Fitting a minibinder to a bacterial RelE/ParE family toxin

A phenylalanine on one of the target's helices is the most distinctive residue of this site: a large, oily ring with charged residues nearby. The target is a type II toxin-antitoxin system toxin of the RelE/ParE family, and the binder is a helical protein of 68 residues. Every structure and outcome here is computed, and none is measured.

Target sequence: MTDIDIKKKINAVFFKTPAGHEPVKETLKDLGRPTKTVVGEDIRFVELNWRVDRPYVDRLRSGSGEYEKSVYEVRHTVETLEYRTLFFVYDNLMVLVHFFHKTTRKTPKSELDLSWKRMKEWVHEQKSAENVAKSTRRKK

Starting binder: MEELDNSEIGKFLREVVEKDGFMAAYDAVFKMIDEAKDNGEDTKELEKELGNLKKAHVKWLAEEEAKQ

Predicted complex (target, then binder):
Amino acid sequence: MTDIDIKKKINAVFFKTPAGHEPVKETLKDLGRPTKTVVGEDIRFVELNWRVDRPYVDRLRSGSGEYEKSVYEVRHTVETLEYRTLFFVYDNLMVLVHFFHKTTRKTPKSELDLSWKRMKEWVHEQKSAENVAKSTRRKK
Amino acid sequence: MEELDNSEIGKFLREVVEKDGFMAAYDAVFKMIDEAKDNGEDTKELEKELGNLKKAHVKWLAEEEAKQ
Repeated sequence: MTDIDIKKKINAVFFKTPAGHEPVKETLKDLGRPTKTVVGEDIRFVELNWRVDRPYVDRLRSGSGEYEKSVYEVRHTVETLEYRTLFFVYDNLMVLVHFFHKTTRKTPKSELDLSWKRMKEWVHEQKSAENVAKSTRRKK
Repeated sequence: MEELDNSEIGKFLREVVEKDGFMAAYDAVFKMIDEAKDNGEDTKELEKELGNLKKAHVKWLAEEEAKQ
């Protein structure tokens, strides 16, 4: 078996609330096999091959256009069931914001709204942390 | 492409990869899965071949990295 290192194009990280909770991480941790394995492999594949796109990864749209900037979904098909991992990209990070079992053809608005809310919260916290880091550096 | 088997689905996906690449093959197999579900048909063989296609794709990426 050839074990060749493949360089990641982006790095998956879990969305974290300001309080430190990681709801996607906890959900994925509790998945049974083979679902956990398939989901992990699909996320890793995006890490290795970003800018992969449809139909494996799809960019989600909204009527207001807000989701067009950032939110993508990865399709997981396992044991006849459909799952989605929703994420956005920030610098070289693939930030995992939501995971759900998809039972309808169209992604429900509530799943998109939650993902977009988490994206905005994460970016806000990230930029706040970056500003604090800038203000603590020595000048000169 | 050894990861795709000699089933009719495996042969078809191999031809699609050779002609139009892996993303086209994913498009084909996901459409087959969607149609099978719409028709109440079993998707187990299609899911097996989807898994085989993913393995072939990862191997291909590893081989491309090794050519550097």

That phenylalanine is the target's F45, and the binder's third helix lies against it, with H57, V58 and L61 all touching the ring. The binder's second helix crosses the target's P55 and Y56 loop and reaches the strand residues R75, T77 and E82. Every swap is in the binder, and each candidate is built on and compared with the running best.

The first candidate is K37R, in the second helix. The lysine lies against the target's T80, hydrogen bonds to its backbone and forms a salt bridge with E82. After K37R, the binder is predicted to bind tighter. Arginine keeps the hydrogen bond and salt bridge and now rests against E82, though it also comes near the target's positive R75. Its broad, flat charged group probably suits this spot well enough to offset the repulsion. K37R is carried forward.

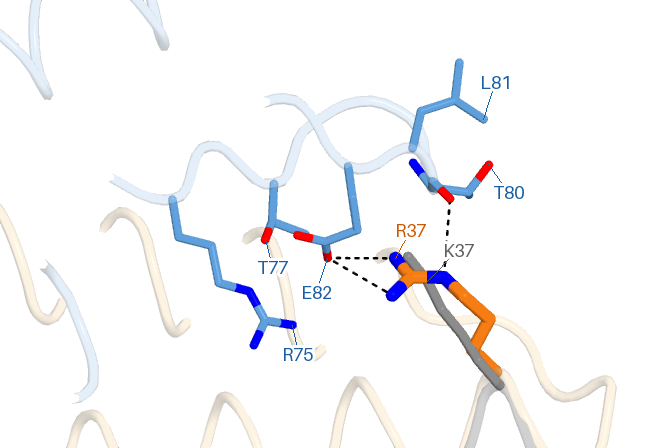
K37R beside the target's R75, T80 and E82, with the old side chain gray, the new one orange and target residues blue. Throughout, dashed lines are the polar contacts of just the one model drawn; the discussion ignores those that don't recur across predictions.

Next is V58F, in the third helix, where valine touches the target's F45. In silico, this should leave predicted affinity about where it is. The new ring reaches the target's I6 and L48 as well as F45, and the binder's E65 picks up I6. There seems to be room for an aromatic, but the added contact brings no clear benefit, and the swap is not kept.

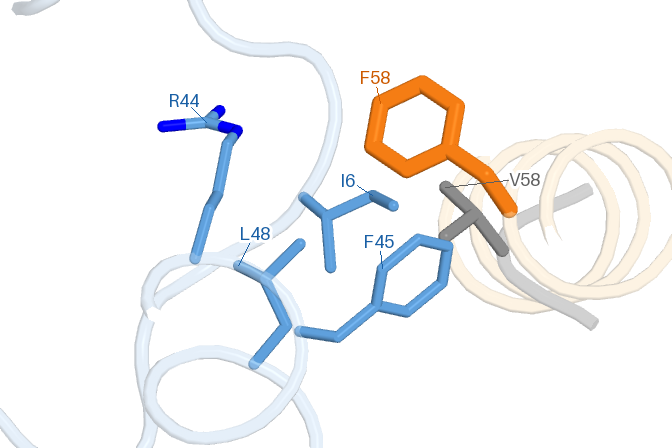
V58F with the target's I6, R44, F45 and L48.

L50E changes a third-helix leucine that only grazes the target's T77. If it is introduced, the predicted verdict is severe impairment. The model no longer places the binder with confidence. So light a contact hardly explains that; the leucine may help hold the binder's helices together, a job for which a charged group is poorly suited.

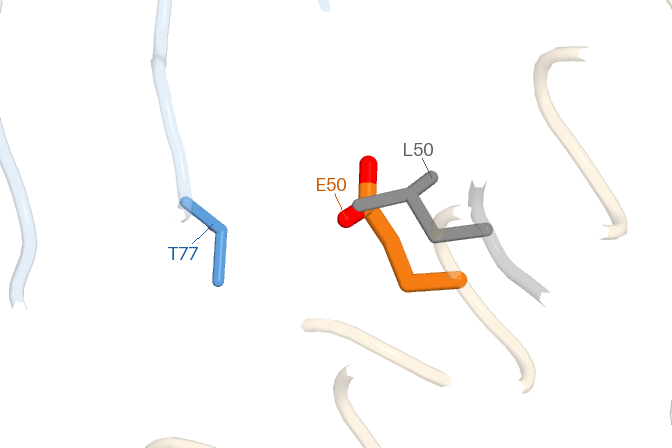
L50E near the target's T77.

F30G removes a second-helix ring that sits against the target's P55 and R75. After this swap, the binder is expected to bind far more loosely. No reliable arrangement of the complex emerges. Glycine presumably leaves a hole where the ring was, and its flexibility tends to weaken a helix too.

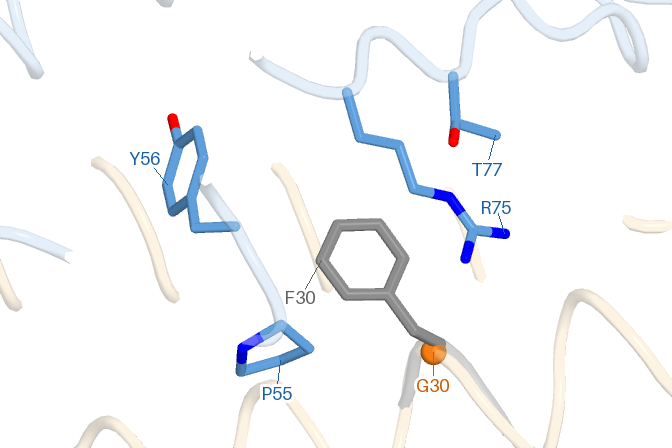
F30G, overlaid on the earlier design's pose, with the target's P55, Y56, R75 and T77.

Then comes I33H+D38E+H57W+K59Y. On the target, I33 touches T77, D38 pairs with R105 and H57 leans on F45, while K59 has no lasting partner. In silico, the set should lower the modelled affinity sharply. The binder's position becomes uncertain. A polar ring at 33 or a bulky tryptophan at 57 could disturb the fit, but no single swap can be blamed.

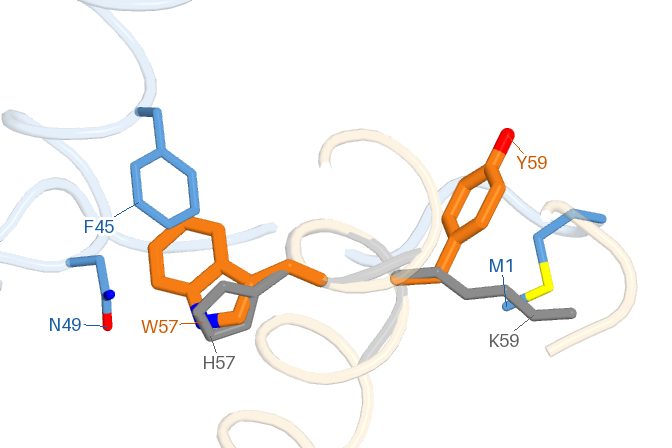
H57W and K59Y, overlaid on the earlier design's pose, with the target's M1, F45 and N49.

L50G returns to the leucine that brushes the target's T77. With glycine there, the expected verdict is a large impairment. Again there is no trustworthy docking. Since both adding a charge and deleting the side chain do harm, the likely common cause is the loss of leucine's hydrophobic bulk.

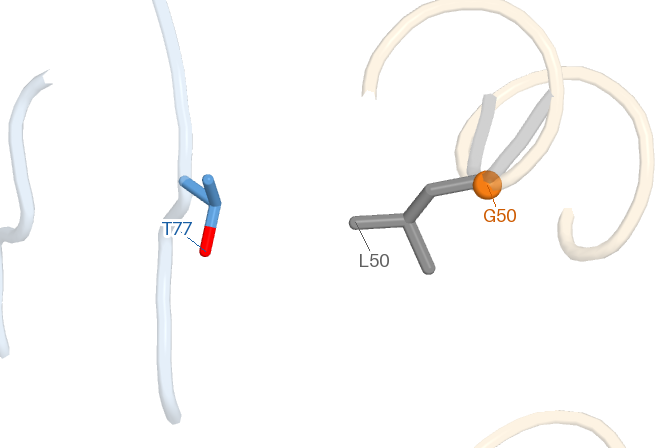
L50G, overlaid on the earlier design's pose, near the target's T77.

In D34I+L50K+E63R+E65L, the old D34 forms a salt bridge with the target's R75 while sitting near the like-charged E82. L50 and E65 just skim the target's T77 and K7, respectively, and E63 makes no consistent contact. After these swaps, the binder is predicted to bind much more loosely. The model cannot settle on a complex. Losing the salt bridge and losing L50 are both plausible causes, and this candidate cannot separate them.

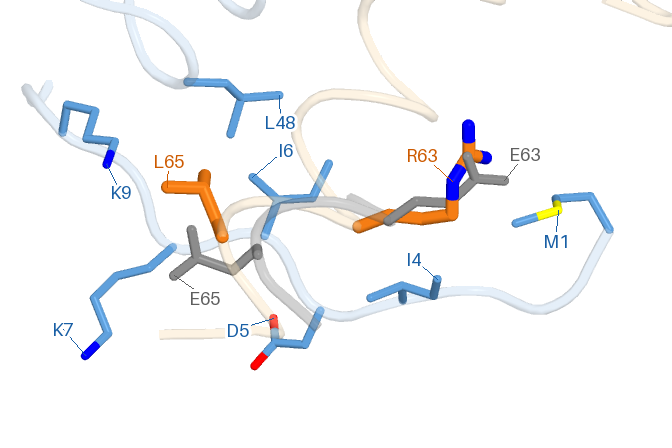
E65L and E63R, overlaid on the earlier design's pose, with target residues including I4, I6, K7 and L48.

F30Y adds a hydroxyl to the ring that meets the target's P55 and R75. In silico, it is expected to lower affinity. Tyrosine keeps both contacts, but the binder's M23 loses the target's V52. Perhaps the hydroxyl is awkward to accommodate and nudges the helix. Phenylalanine stays.

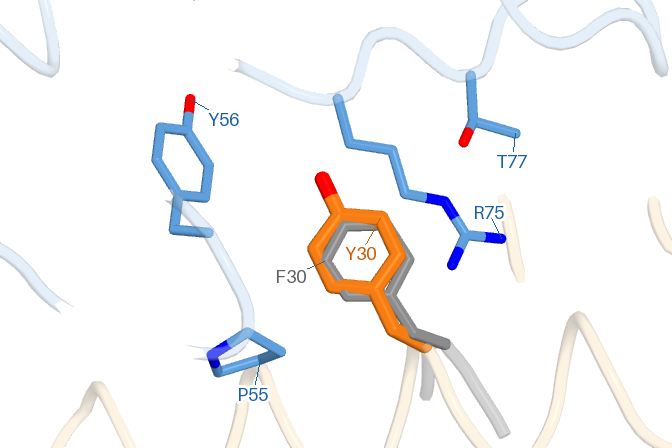
F30Y with the target's P55, Y56, R75 and T77.

D27Q alters a second-helix aspartate that rests on the target's P55. If it is introduced, the predicted result is a major impairment. The binder has no convincing placement. Glutamine is longer and uncharged, and either difference might matter, but the proline contact does not explain a loss this large.

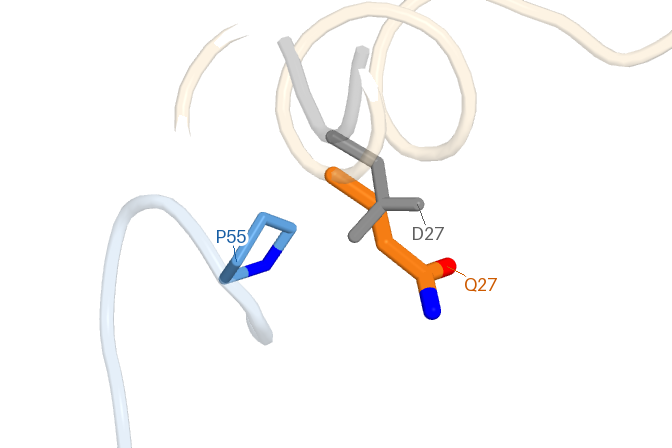
D27Q beside the target's P55.

Y26E+R37K+D38E+L61S touches both contacting helices. On the target, Y26 covers P55 and Y56, R37 holds T80 and E82 near R75, D38 pairs with R105, and L61 touches N49. After the combined swaps, the binder is expected to bind far more weakly. The predicted complex is too uncertain to read. Undoing K37R may contribute, as may trading a ring and a leucine for polar side chains, so the running best is unchanged.

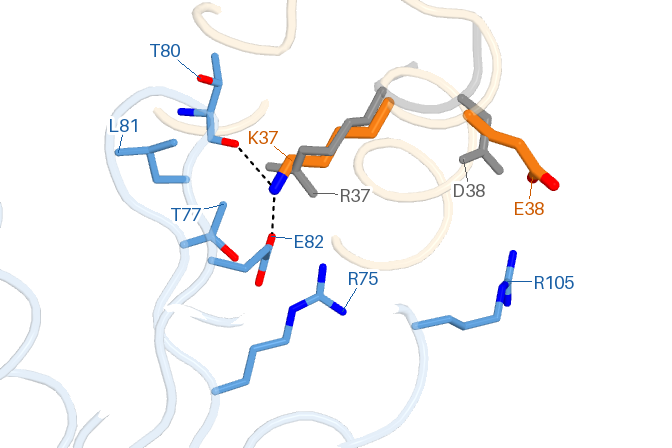
R37K and D38E with the target's R75, T80, E82 and R105.

K55R+H57N+V58F+E65Q falls entirely in the third helix. K55 has no regular partner, H57 and V58 touch the target's F45, and E65 scarcely reaches its K7. In silico, the set should raise predicted affinity. N57 stays on F45, F58 spans F45 and L48, and Q65 lies against I6 and K7 and hydrogen bonds to the K7 backbone. The binder's R55 still has no stable contact, and its K54 loses the target's Y56. Glutamine can donate a hydrogen bond where glutamate normally cannot, which may help. V58F alone made little difference, so the gain probably needs at least one of its companions. All four are carried forward.

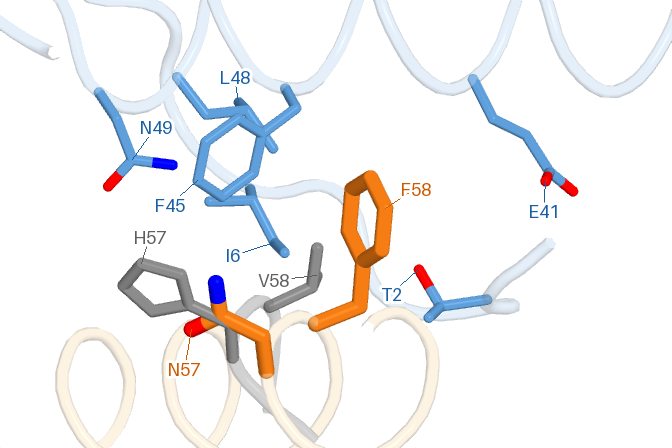
V58F and H57N with target residues including I6, F45, L48 and N49.

Next is Y26L+D27M+F58Y+Q65M. Y26 touches the target's P55 and Y56, D27 its P55, F58 its F45 and L48, and Q65 its I6 and K7. With these swaps, the predicted verdict is a heavy impairment. This time the contacts can be read. L26 meets F45 and Y56, M27 stays on P55, Y58 leaves F45 for M1 and I6 while keeping L48, and M65 retains only I6, losing the backbone hydrogen bond. Elsewhere the binder's F30 gains the target's Y56, E47 gains packing on E79 and R55 pairs with E41, while K44 loses T80 and L61 loses N49. The gains apparently cannot cover the losses, though the responsible swap is unknown.

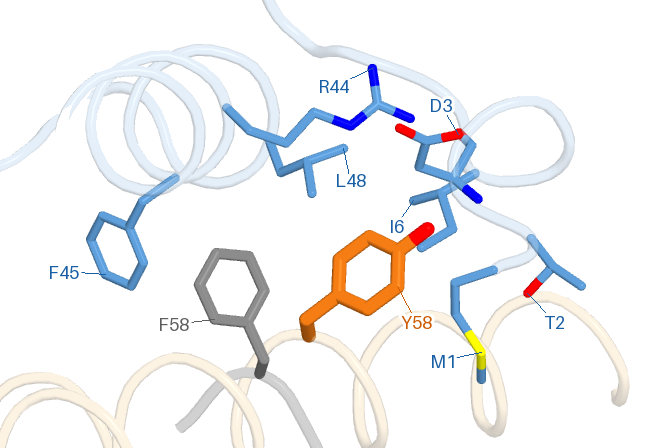
F58Y with target residues including M1, I6, F45 and L48.

In M23I+F30V+F58W+A62N, the old M23 touches the target's V52, F30 its P55 and R75, F58 its F45 and L48, and A62 its I4 and I6. After this set, the binder is predicted to bind much more loosely. No dependable pose is found. Shrinking F30 is a suspect, given the glycine result, but a larger ring at 58 or a polar group facing two isoleucines could also hurt.

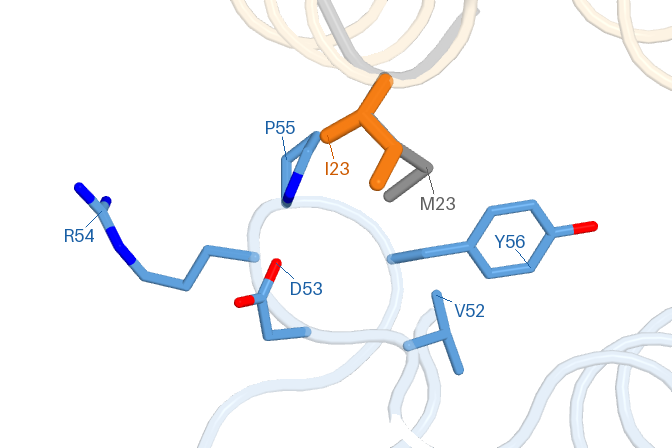
M23I, overlaid on the earlier design's pose, with target residues including V52, P55 and Y56.

D34Y replaces the aspartate that pairs with the target's R75 and lies near its E82. In silico, this should cut the modelled affinity steeply. The model loses confidence in where the binder sits. Tyrosine is bulkier and cannot form the salt bridge, so the attraction to R75 probably matters more than any relief from repulsion by E82.

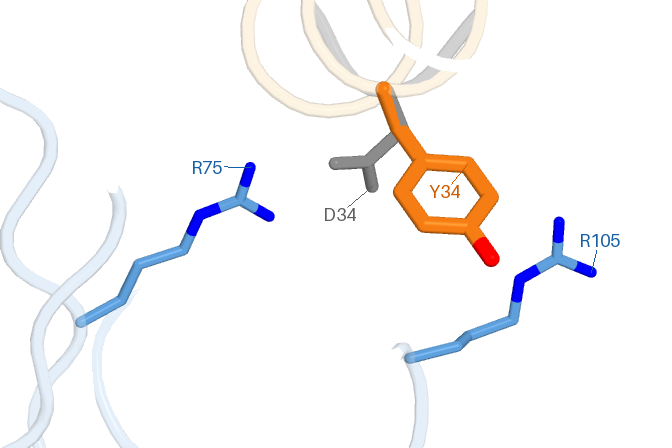
D34Y, overlaid on the earlier design's pose, with the target's R75 and R105.

K54Y changes the third-helix lysine that forms a salt bridge with the target's D42. If it is introduced, severe impairment is expected. The complex is again poorly defined. A rigid, neutral ring presumably cannot replace a slim, flexible side chain that delivers a positive charge to the aspartate.

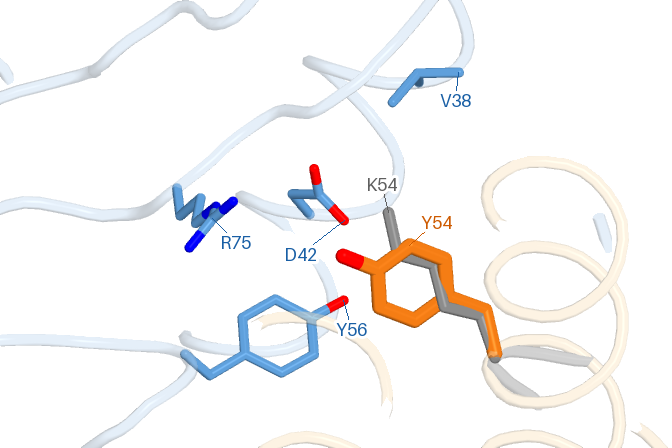
K54Y, overlaid on the earlier design's pose, with the target's V38, D42, Y56 and R75.

F30M+K54R+F58Y+Q65R changes the binder's contacts with the target's P55 and R75 (F30), D42 (K54), F45 and L48 (F58), and I6 and K7 (Q65). After these swaps, the binder is expected to bind far more loosely. The model offers no firm placement. Arginine keeps the charge at 54, so shape may matter there too, but losing the F30 ring or changing either of the other positions could equally be the cause.

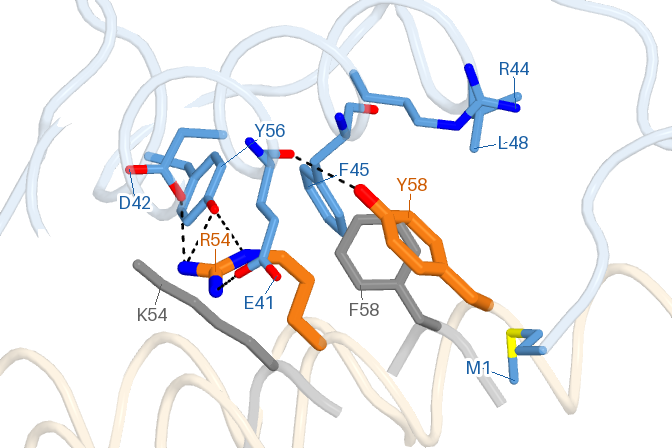
F58Y and K54R with target residues including D42, F45, L48 and Y56.

Y26F removes the hydroxyl from the ring lying on the target's P55 and Y56. In silico, it is predicted to raise affinity greatly. F26 trades P55 for F45 and keeps Y56. The binder's F30 also gains Y56, its R55 pairs with the target's E41, and its N57 hydrogen bonds to N49, while M23 loses V52 and L61 loses N49. Without the hydroxyl, the ring probably settles more easily against the two target aromatics. Leucine reached the same pair in a candidate that fared badly, so those contacts alone are no guarantee. Y26F is kept.

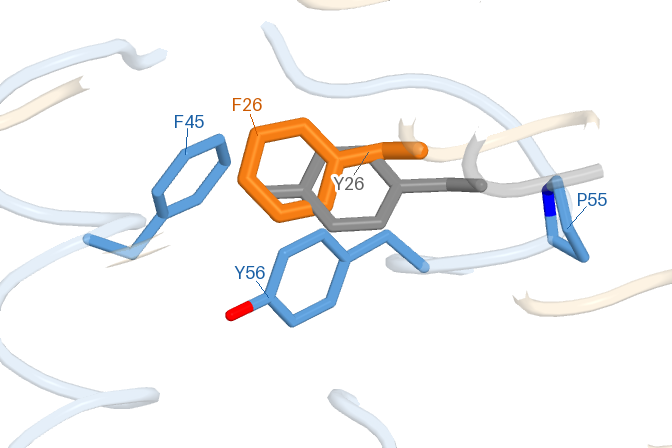
Y26F with the target's F45, P55 and Y56.

The overall best is therefore Y26F+K37R+K55R+H57N+V58F+E65Q. It has a confidently modelled interface and is predicted to bind far better than the starting design.

Final binder: MEELDNSEIGKFLREVVEKDGFMAAFDAVFKMIDEARDNGEDTKELEKELGNLKRANFKWLAEEQAKQ

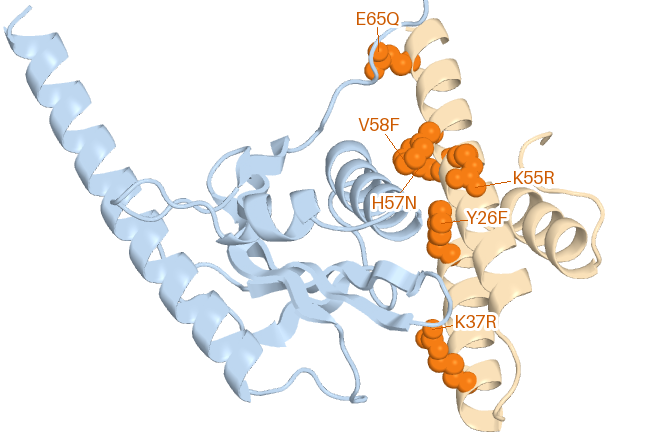
The final complex, with the target pale blue, the binder pale orange and the side chains that differ from the start as orange spheres.

For this target, the predictions favor a hydrophobic center over its F45, P55 and Y56. Binder positions 26 and 30 both do best with phenylalanine, ahead of tyrosine. M23 and F58 add cover around the target's F45, and L61 and A62 meet its I6, although the ring at 58 shows no clear benefit alone.

Around that center, they favor matched charges: the binder's D34 for the target's R75, K54 for D42, and arginine at 37 for E82 and the T80 backbone. The binder's D38 and R55 pair with the target's R105 and E41, and the amides N57 and Q65 hydrogen bond to its N49 and its D5 and K7 backbone, but these positions were only tested in groups. The binder's E47, which hydrogen bonds to the target's E79 and T80 backbone, was never varied.

The predictions argue against hydroxyls on the two central rings, stripping the side chain at 30, and putting tyrosine in place of the charges at 34 or 54. They also favor leaving the binder's D27 and L50 alone, since both are far more sensitive than their modest contacts suggest.